The target was the Toprim domain of recombination protein RecR from Cytophaga hutchinsonii: RVVCIVEDIRDVLAIENTNQYFGVYHVIGGVISPMERIGPDQLNINSLIERVITDTEIKEIILGLSPTMEGDTTAFFITKKLKSYPIKISTIARGIP

Starting antibody Fv, with heavy (HC) and light (LC) chains each numbered sequentially: VH: QVQLQQSGPRLVRPSQTLSLTCAISGDSVSTRGVEWSWIRQSPSRGLEWLGRTWYGISWNNDYAVSVKSRITVNPDTSRNQFTLQLNSVTPEDTALYYCARDDGSDDEFSLDGFDYWGQGTLVTVSS VL: QSALTQPASVSGSPGQSITISCTGTSSDVGFLIFVNWYQQHPDKAPKVLLYEVSKRASGVSSRFSGSKSGNTASLTISGLQAEDQADYHCSSLGYRGLWVFGGGTKLTVL

A model of the two together, with the target as the first chain:
Amino acid sequence: RVVCIVEDIRDVLAIENTNQYFGVYHVIGGVISPMERIGPDQLNINSLIERVITDTEIKEIILGLSPTMEGDTTAFFITKKLKSYPIKISTIARGIP
Amino acid sequence: QVQLQQSGPRLVRPSQTLSLTCAISGDSVSTRGVEWSWIRQSPSRGLEWLGRTWYGISWNNDYAVSVKSRITVNPDTSRNQFTLQLNSVTPEDTALYYCARDDGSDDEFSLDGFDYWGQGTLVTVSS
Amino acid sequence: QSALTQPASVSGSPGQSITISCTGTSSDVGFLIFVNWYQQHPDKAPKVLLYEVSKRASGVSSRFSGSKSGNTASLTISGLQAEDQADYHCSSLGYRGLWVFGGGTKLTVL
């Protein structure tokens, strides 16, 4: 099973419109942002970690986060929390026409 | 119980390569998610993280920007150790060098931080 | 020069409480996401006291506590004892998960 991680429900719609992804999603509700004082506990990241721990059928996570400093920080945080589990972590291109 | 034992030369000439080794007992260098770091300490800069190696799906390395062009950290699974190479050293690289473990394994909270340290190796870069 | 600013020294008397601050001074550590505290006695390697702002490492006395407000983390030592005399270092993750340390604080127990 593959789970795609996105910031916003609108990202789900964009990815669904490609007709190229048929897995499930986890919407985290934003990105870690020091300027906006948004930390990981204000996002749906803990629920993602618990979902991965409890559902051993999840074998791959696709990071559909913005290619910005905040998106990269969020991706590193998620990767660091999941690195002890045997899960492939990959990145999706965000340029959906 | 985890122990980190350091070895390597204590005097290095300018422009040469500083090489240190950290031997691991009580854990494996290839334990998934555990990070193995080098950290140095000097009176002028205090503690300075240099870089790490760690095994996830594959081997990964991360390096501090200040040394990125000169540093390599390599695991050695057959000897259960990891090494530091710092190229083109200057007297500014004189410091007490530590290896350290960052156990990223997650119980309820990820307790990311350096829980085991080597004994330290004072390296002098001098003519 | 350090991305995390600590006072150079702090002092206190036995039985008192003292607080050591750690302030993020660059945009890449302004949030202080994974703040750790380390104690270092002379001629010894650092020893972790607290993880993630406030979580005590195994075997660390409850006299050591941590907190954060804004871009400043604090280590508080209550019931100060002679053996608490040491250097104290904070750390946090910076941009792309690269560790940074504070400059260190020398605690003197009078």

Nothing was measured experimentally; all structures and binding effects are model predictions.

## Candidate 1

HC G33→V with LC F31→M, I33→T and Y95→T ranked lower than the starting design, which remained the working design. The HC G33 backbone had hydrogen-bonded to target K83, while the LC residues had covered target P34, I38, M69 and F77. Smaller LC side chains may have weakened that packing, but no reliable complex was obtained.

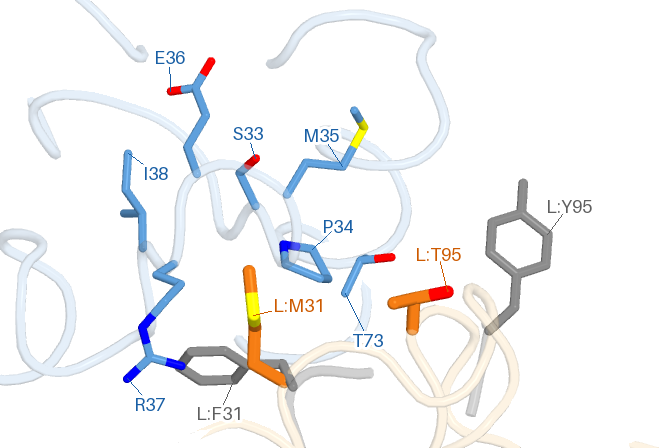
LC F31→M and Y95→T are overlaid on the earlier pose near target P34, R37 and I38, with old side chains gray, new ones orange and target residues blue. In every panel, a dashed line is a polar contact in that particular model; some don't hold up in repeat predictions, and the text doesn't count them.

## Candidate 2

Together, HC R32→S, LC Y95→M and LC R96→D were predicted to be helpful and were carried forward. HC S32 replaced packing against target S84 and P86 with a hydrogen bond to the S84 backbone. LC M95 lay against target D72, T73 and F76 instead of M69, while LC D96 gave up the salt bridge to target D72. The pose shifted, pairing HC D103 with target K80 and K83. Removing two arginines may have suited this lysine-rich surface.

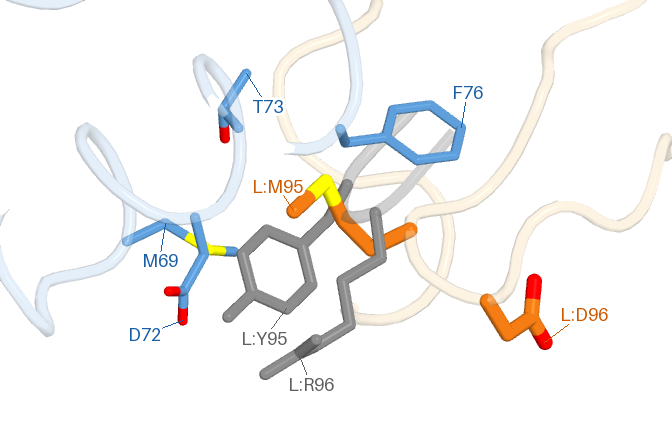
LC Y95→M and R96→D are shown with target M69, D72, T73 and F76.

## Candidate 3

Predicted affinity was much lower with HC W54→Y, HC D103→E and LC F34→Y. HC W54 had rested against target K83, HC D103 had paired with target K80 and K83, and LC F34 had contacted target F76, F77 and K80. All three changes were conservative, and the uncertain pose left the loss unexplained.

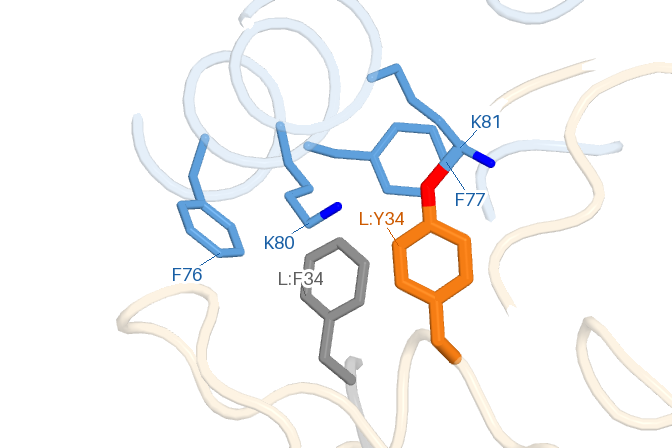
LC F34→Y is shown beside target F76, F77, K80 and K81.

## Candidate 4

HC W54→Y, HC I57→T and LC I33→N were jointly predicted to be very harmful. LC I33 had packed against target I32, T73 and F77, whereas HC I57 only grazed target I87 and K88. Polar asparagine may have suited the largely hydrophobic patch poorly, although the candidate could not be placed reliably.

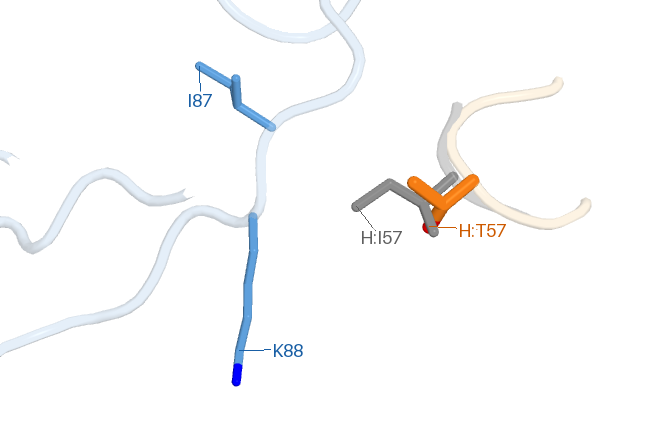
HC I57→T is overlaid on the earlier pose near target I87 and K88.

## Candidate 5

With HC G56→S, G104→S and D106→G, the antibody ranked higher and became the working design. HC S56 packed against target S84. HC positions 104 and 106, previously without stable contacts, now formed hydrogen bonds: S104 to target S84, and G106 backbone to backbone with target K81. In the shifted pose, HC G33 also bonded to target S84, while HC D103 lost its salt bridges. Small residues plausibly let the loops approach closely enough for backbone pairing.

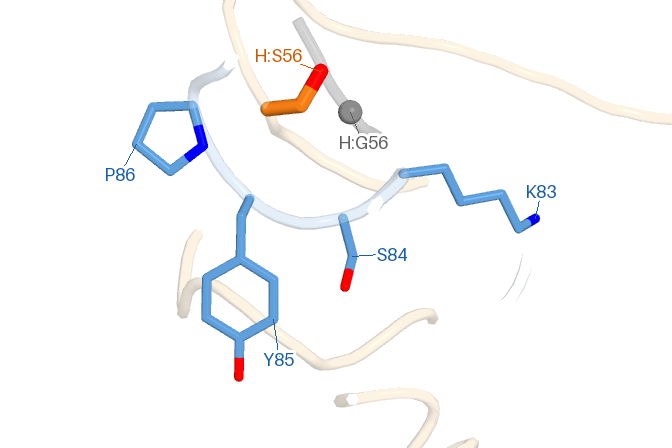
HC G56→S is shown with target K83, S84, Y85 and P86.

## Candidate 6

A candidate carrying HC S32→T, R52→Y and S105→W plus LC G30→I was predicted to bind far worse. Both HC serines had contacted target Y85, and LC G30 had skimmed target F76. No dependable pose emerged, but added bulk may have outweighed any relief of repulsion between HC R52 and target K83.

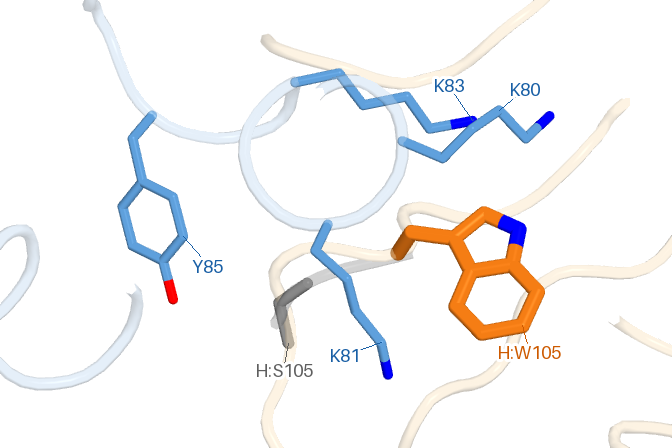
HC S105→W is shown near target K80, K81, K83 and Y85.

## Candidate 7

HC S56→K, I57→S and G106→D with LC M95→Y ranked far lower. HC I57 had packed along target P86, I87 and K88, and HC G106 had bonded to the target K81 backbone. Serine offers less packing surface than isoleucine, and HC K56 would add positive charge near target K83. Neither explanation could be checked against a trustworthy pose.

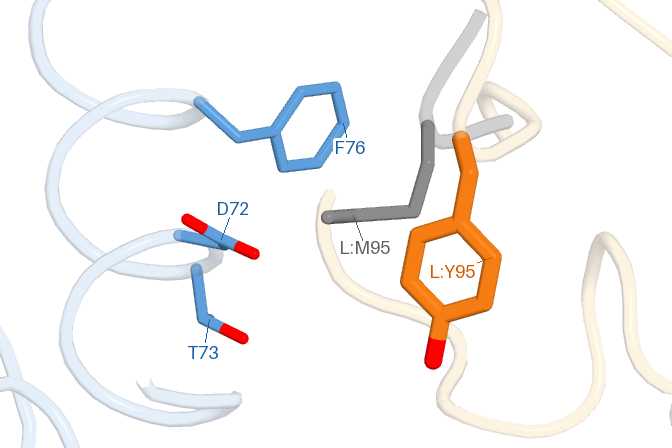
LC M95→Y is overlaid on the earlier pose beside target D72, T73 and F76.

## Candidate 8

The combination of HC E35→Y, I57→W and S105→D with LC W99→Q was predicted to be severely damaging. HC E35 had formed a salt bridge with target K83, which tyrosine cannot reproduce, and tryptophan may have been too large for the HC I57 site along target P86 to K88. The new arrangement was unresolved.

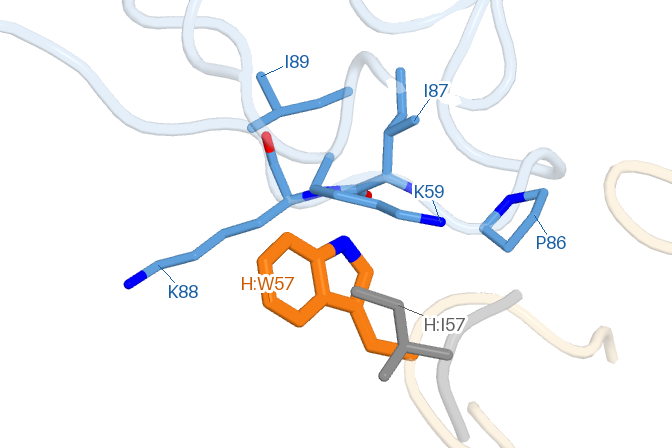
HC I57→W is overlaid on the earlier pose near target P86, I87 and K88.

## Candidate 9

HC V34→T, HC S56→V and LC L93→F gave much lower predicted affinity. Both HC residues had bordered target S84, and LC L93 had fitted against target F76 and K80. Branched valine or larger phenylalanine might have crowded these sites, though the model settled on no clear pose.

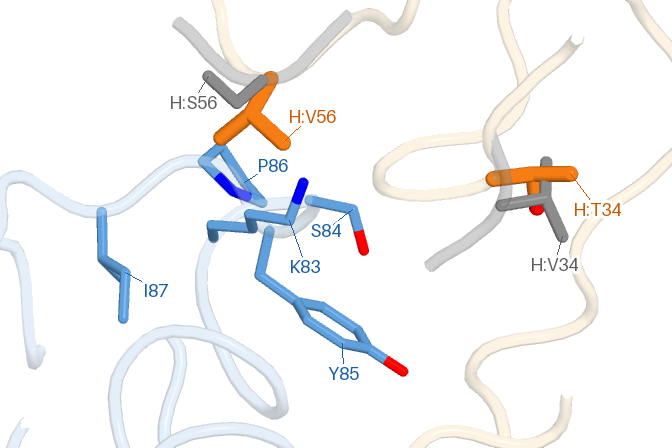
HC S56→V and V34→T are overlaid on the earlier pose near target K83, S84 and Y85.

## Candidate 10

LC G30→A, F34→T and L93→D ranked far below the working design. Where LC F34 had spanned target F76, F77 and K80, threonine reached only F76. LC D93 gained a salt bridge to target K80 but lost leucine's contact with F76, and LC A30 merely brushed target T73. The added charge pair apparently could not compensate for reduced hydrophobic packing.

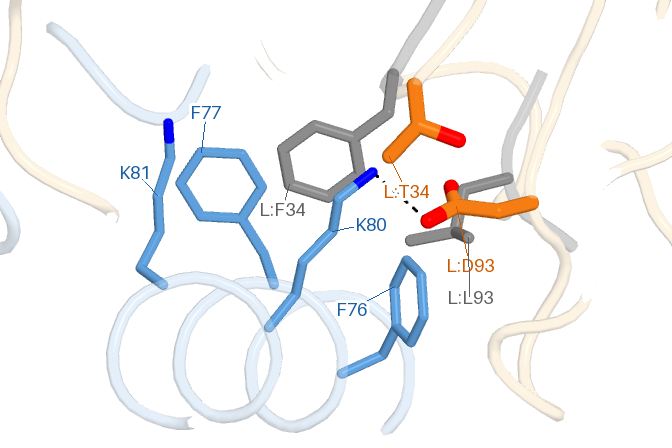
LC F34→T and L93→D are shown with target F76, F77, K80 and K81.

## Candidate 11

HC S32→T, V34→F and D112→W were predicted to be strongly harmful as a set. HC D112 had formed salt bridges with target K80 and K81. Losing that charge was a plausible cause, as was extra bulk near target S84 and Y85, but the new contacts could not be assigned.

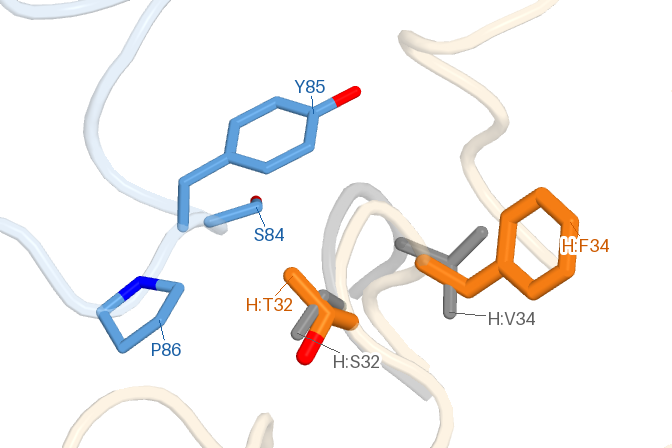
HC S32→T and V34→F are shown beside target S84, Y85 and P86.

## Candidate 12

With HC R52→Y, LC G30→S and LC I33→F, the antibody was predicted to bind much worse. LC I33 had sat against target T73 and F77, where a rigid ring may have fitted poorly; no reliable pose was available to confirm this. Removing the HC arginine near target K83 again failed to produce a net gain.

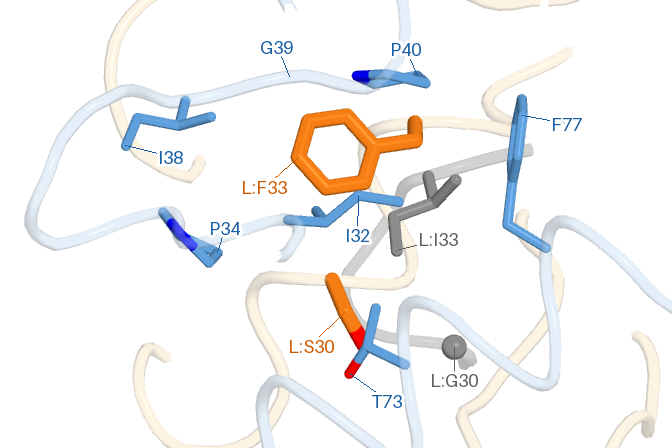
LC I33→F and G30→S are shown near target I32, P40, T73 and F77.

## Candidate 13

Predicted affinity fell sharply with HC S32→T, E35→V and S56→G. The original residues had contacted target Y85, K83 and S84, respectively. Although the pose was uncertain, valine could not retain the salt bridge, and glycine left no side chain to pack against target S84.

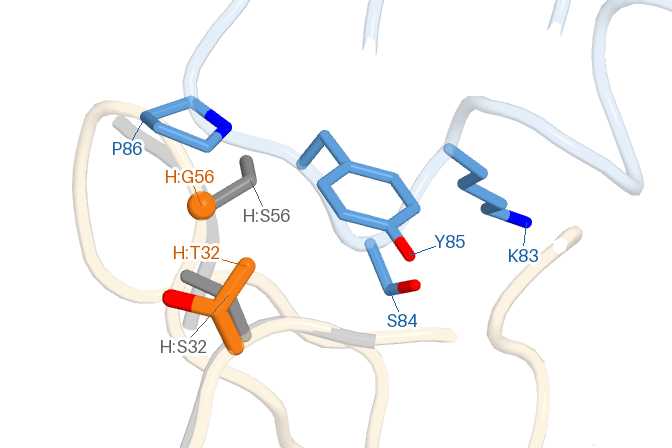
HC S32→T and S56→G are shown with target K83, S84, Y85 and P86.

## Candidate 14

HC W54→N, S56→G and G106→D plus LC M95→Y were predicted to be highly damaging. HC W54 and G106 had hydrogen-bonded to the target backbone at K83 and K81, and LC M95 had lain against target D72 and F76. Several anchors may have been disturbed at once, and no convincing complex resulted.

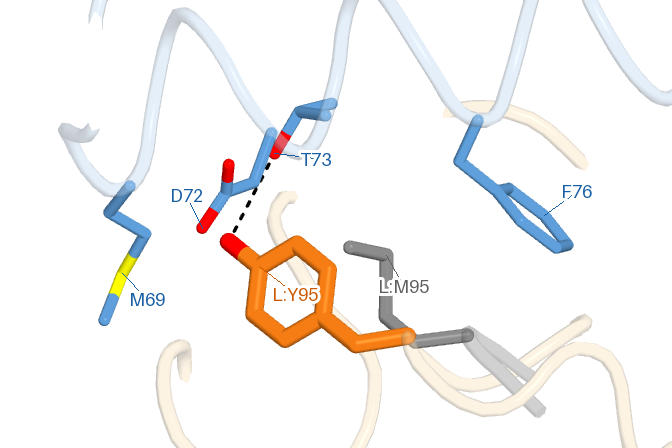
LC M95→Y is shown near target M69, D72, T73 and F76.

## Candidate 15

HC S32→A, W54→Y and Y55→S with LC M95→R were predicted to be advantageous and entered the working design. HC A32 kept the contact with target Y85, HC Y54 packed against target K83 and S84, and HC S55 remained peripheral. LC R95 only grazed target F76, but LC F31 and L32 gained packing on that ring, possibly explaining the improvement. HC W54→Y had also appeared in candidates 3 and 4, so those losses probably reflected its accompanying substitutions or the earlier background.

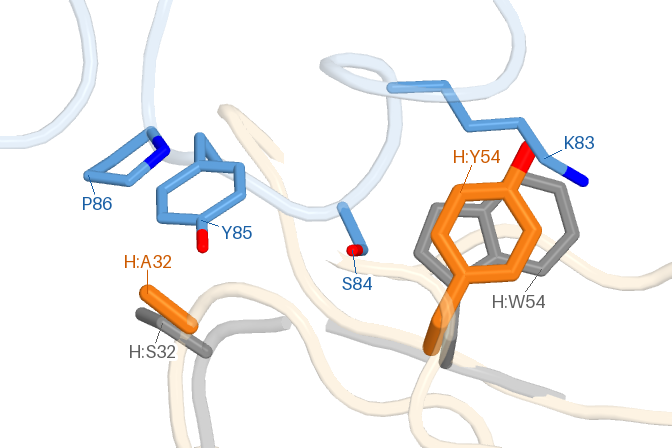
HC W54→Y and S32→A are shown with target K83, S84, Y85 and P86.

## Candidate 16

HC S55→Y, S104→G and G106→S with LC R95→Y ranked far lower than the new working design. All four residues had made only marginal contacts, including HC G106 with target I49, I53 and K81. Those contacts and an unresolved pose did not account for so large a loss.

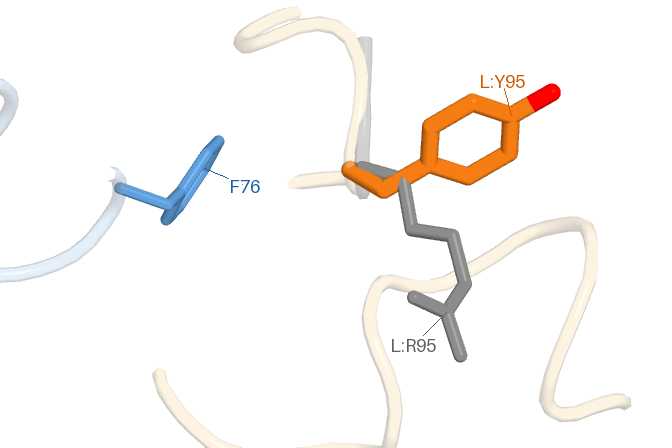
LC R95→Y is overlaid on the earlier pose beside target F76.

## Candidate 17

Restoring starting residues through HC S55→Y, S104→G and G106→D was predicted to be very harmful. None of the three held a stable target contact. The pose shifted, and HC D103 regained its salt bridge with target K80, but HC A32 left target Y85 and HC G33 lost its hydrogen bonds to target S84. The substituted positions may therefore have mattered indirectly, by shaping how the loops met the target.

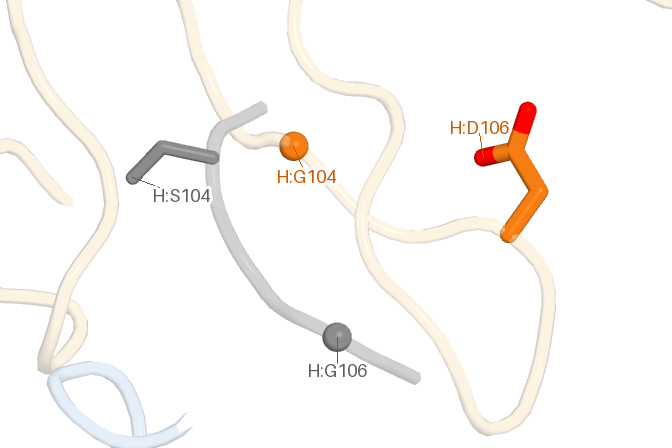
HC G106→D and S104→G are shown with the old binder overlaid on the new pose and no target residue close enough to draw.

## Final design and target preferences

Candidate 15 was the best design overall: VH: QVQLQQSGPRLVRPSQTLSLTCAISGDSVSTAGVEWSWIRQSPSRGLEWLGRTYSSISWNNDYAVSVKSRITVNPDTSRNQFTLQLNSVTPEDTALYYCARDDSSGDEFSLDGFDYWGQGTLVTVSS VL: QSALTQPASVSGSPGQSITISCTGTSSDVGFLIFVNWYQQHPDKAPKVLLYEVSKRASGVSSRFSGSKSGNTASLTISGLQAEDQADYHCSSLGRDGLWVFGGGTKLTVL

It carried HC R32→A, W54→Y, Y55→S, G56→S, G104→S and D106→G, together with LC Y95→R and R96→D. It ranked far higher than the start, and its interface was predicted with moderate confidence.

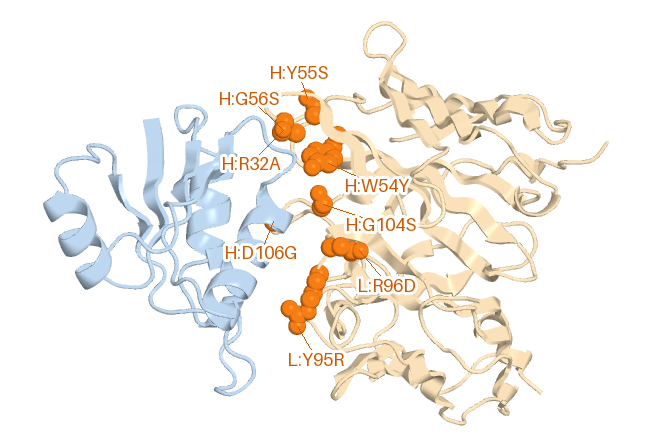
The final complex is shown with the target pale blue, the binder pale orange and side chains differing from the start as orange spheres.

The predictions favored three features, all inferred from grouped substitutions. The first was hydrophobic coverage of the target helix around F76 and F77, supplied by aromatic LC F31 and F34 and aliphatic LC L32, I33 and L93. The second was an acidic partner for each nearby lysine: HC E35 for target K83, HC D112 for target K80 and K81, and LC E52 for target K81.

The third was a close fit around the target loop from K83 to I87. Here HC G33 provided backbone hydrogen bonds, small residues at HC 32, 56 and 105 met target S84 and Y85, and an aromatic at HC 54 and isoleucine at HC 57 added packing. HC S104 and G106 appeared to support this arrangement.

The predictions disfavored combinations that added bulk at the small HC positions, removed the acids at HC 35 or 112, or placed polar residues at LC 33, 34 or 93. An extra salt bridge did not appear to repay lost hydrophobic packing or lost backbone hydrogen bonds.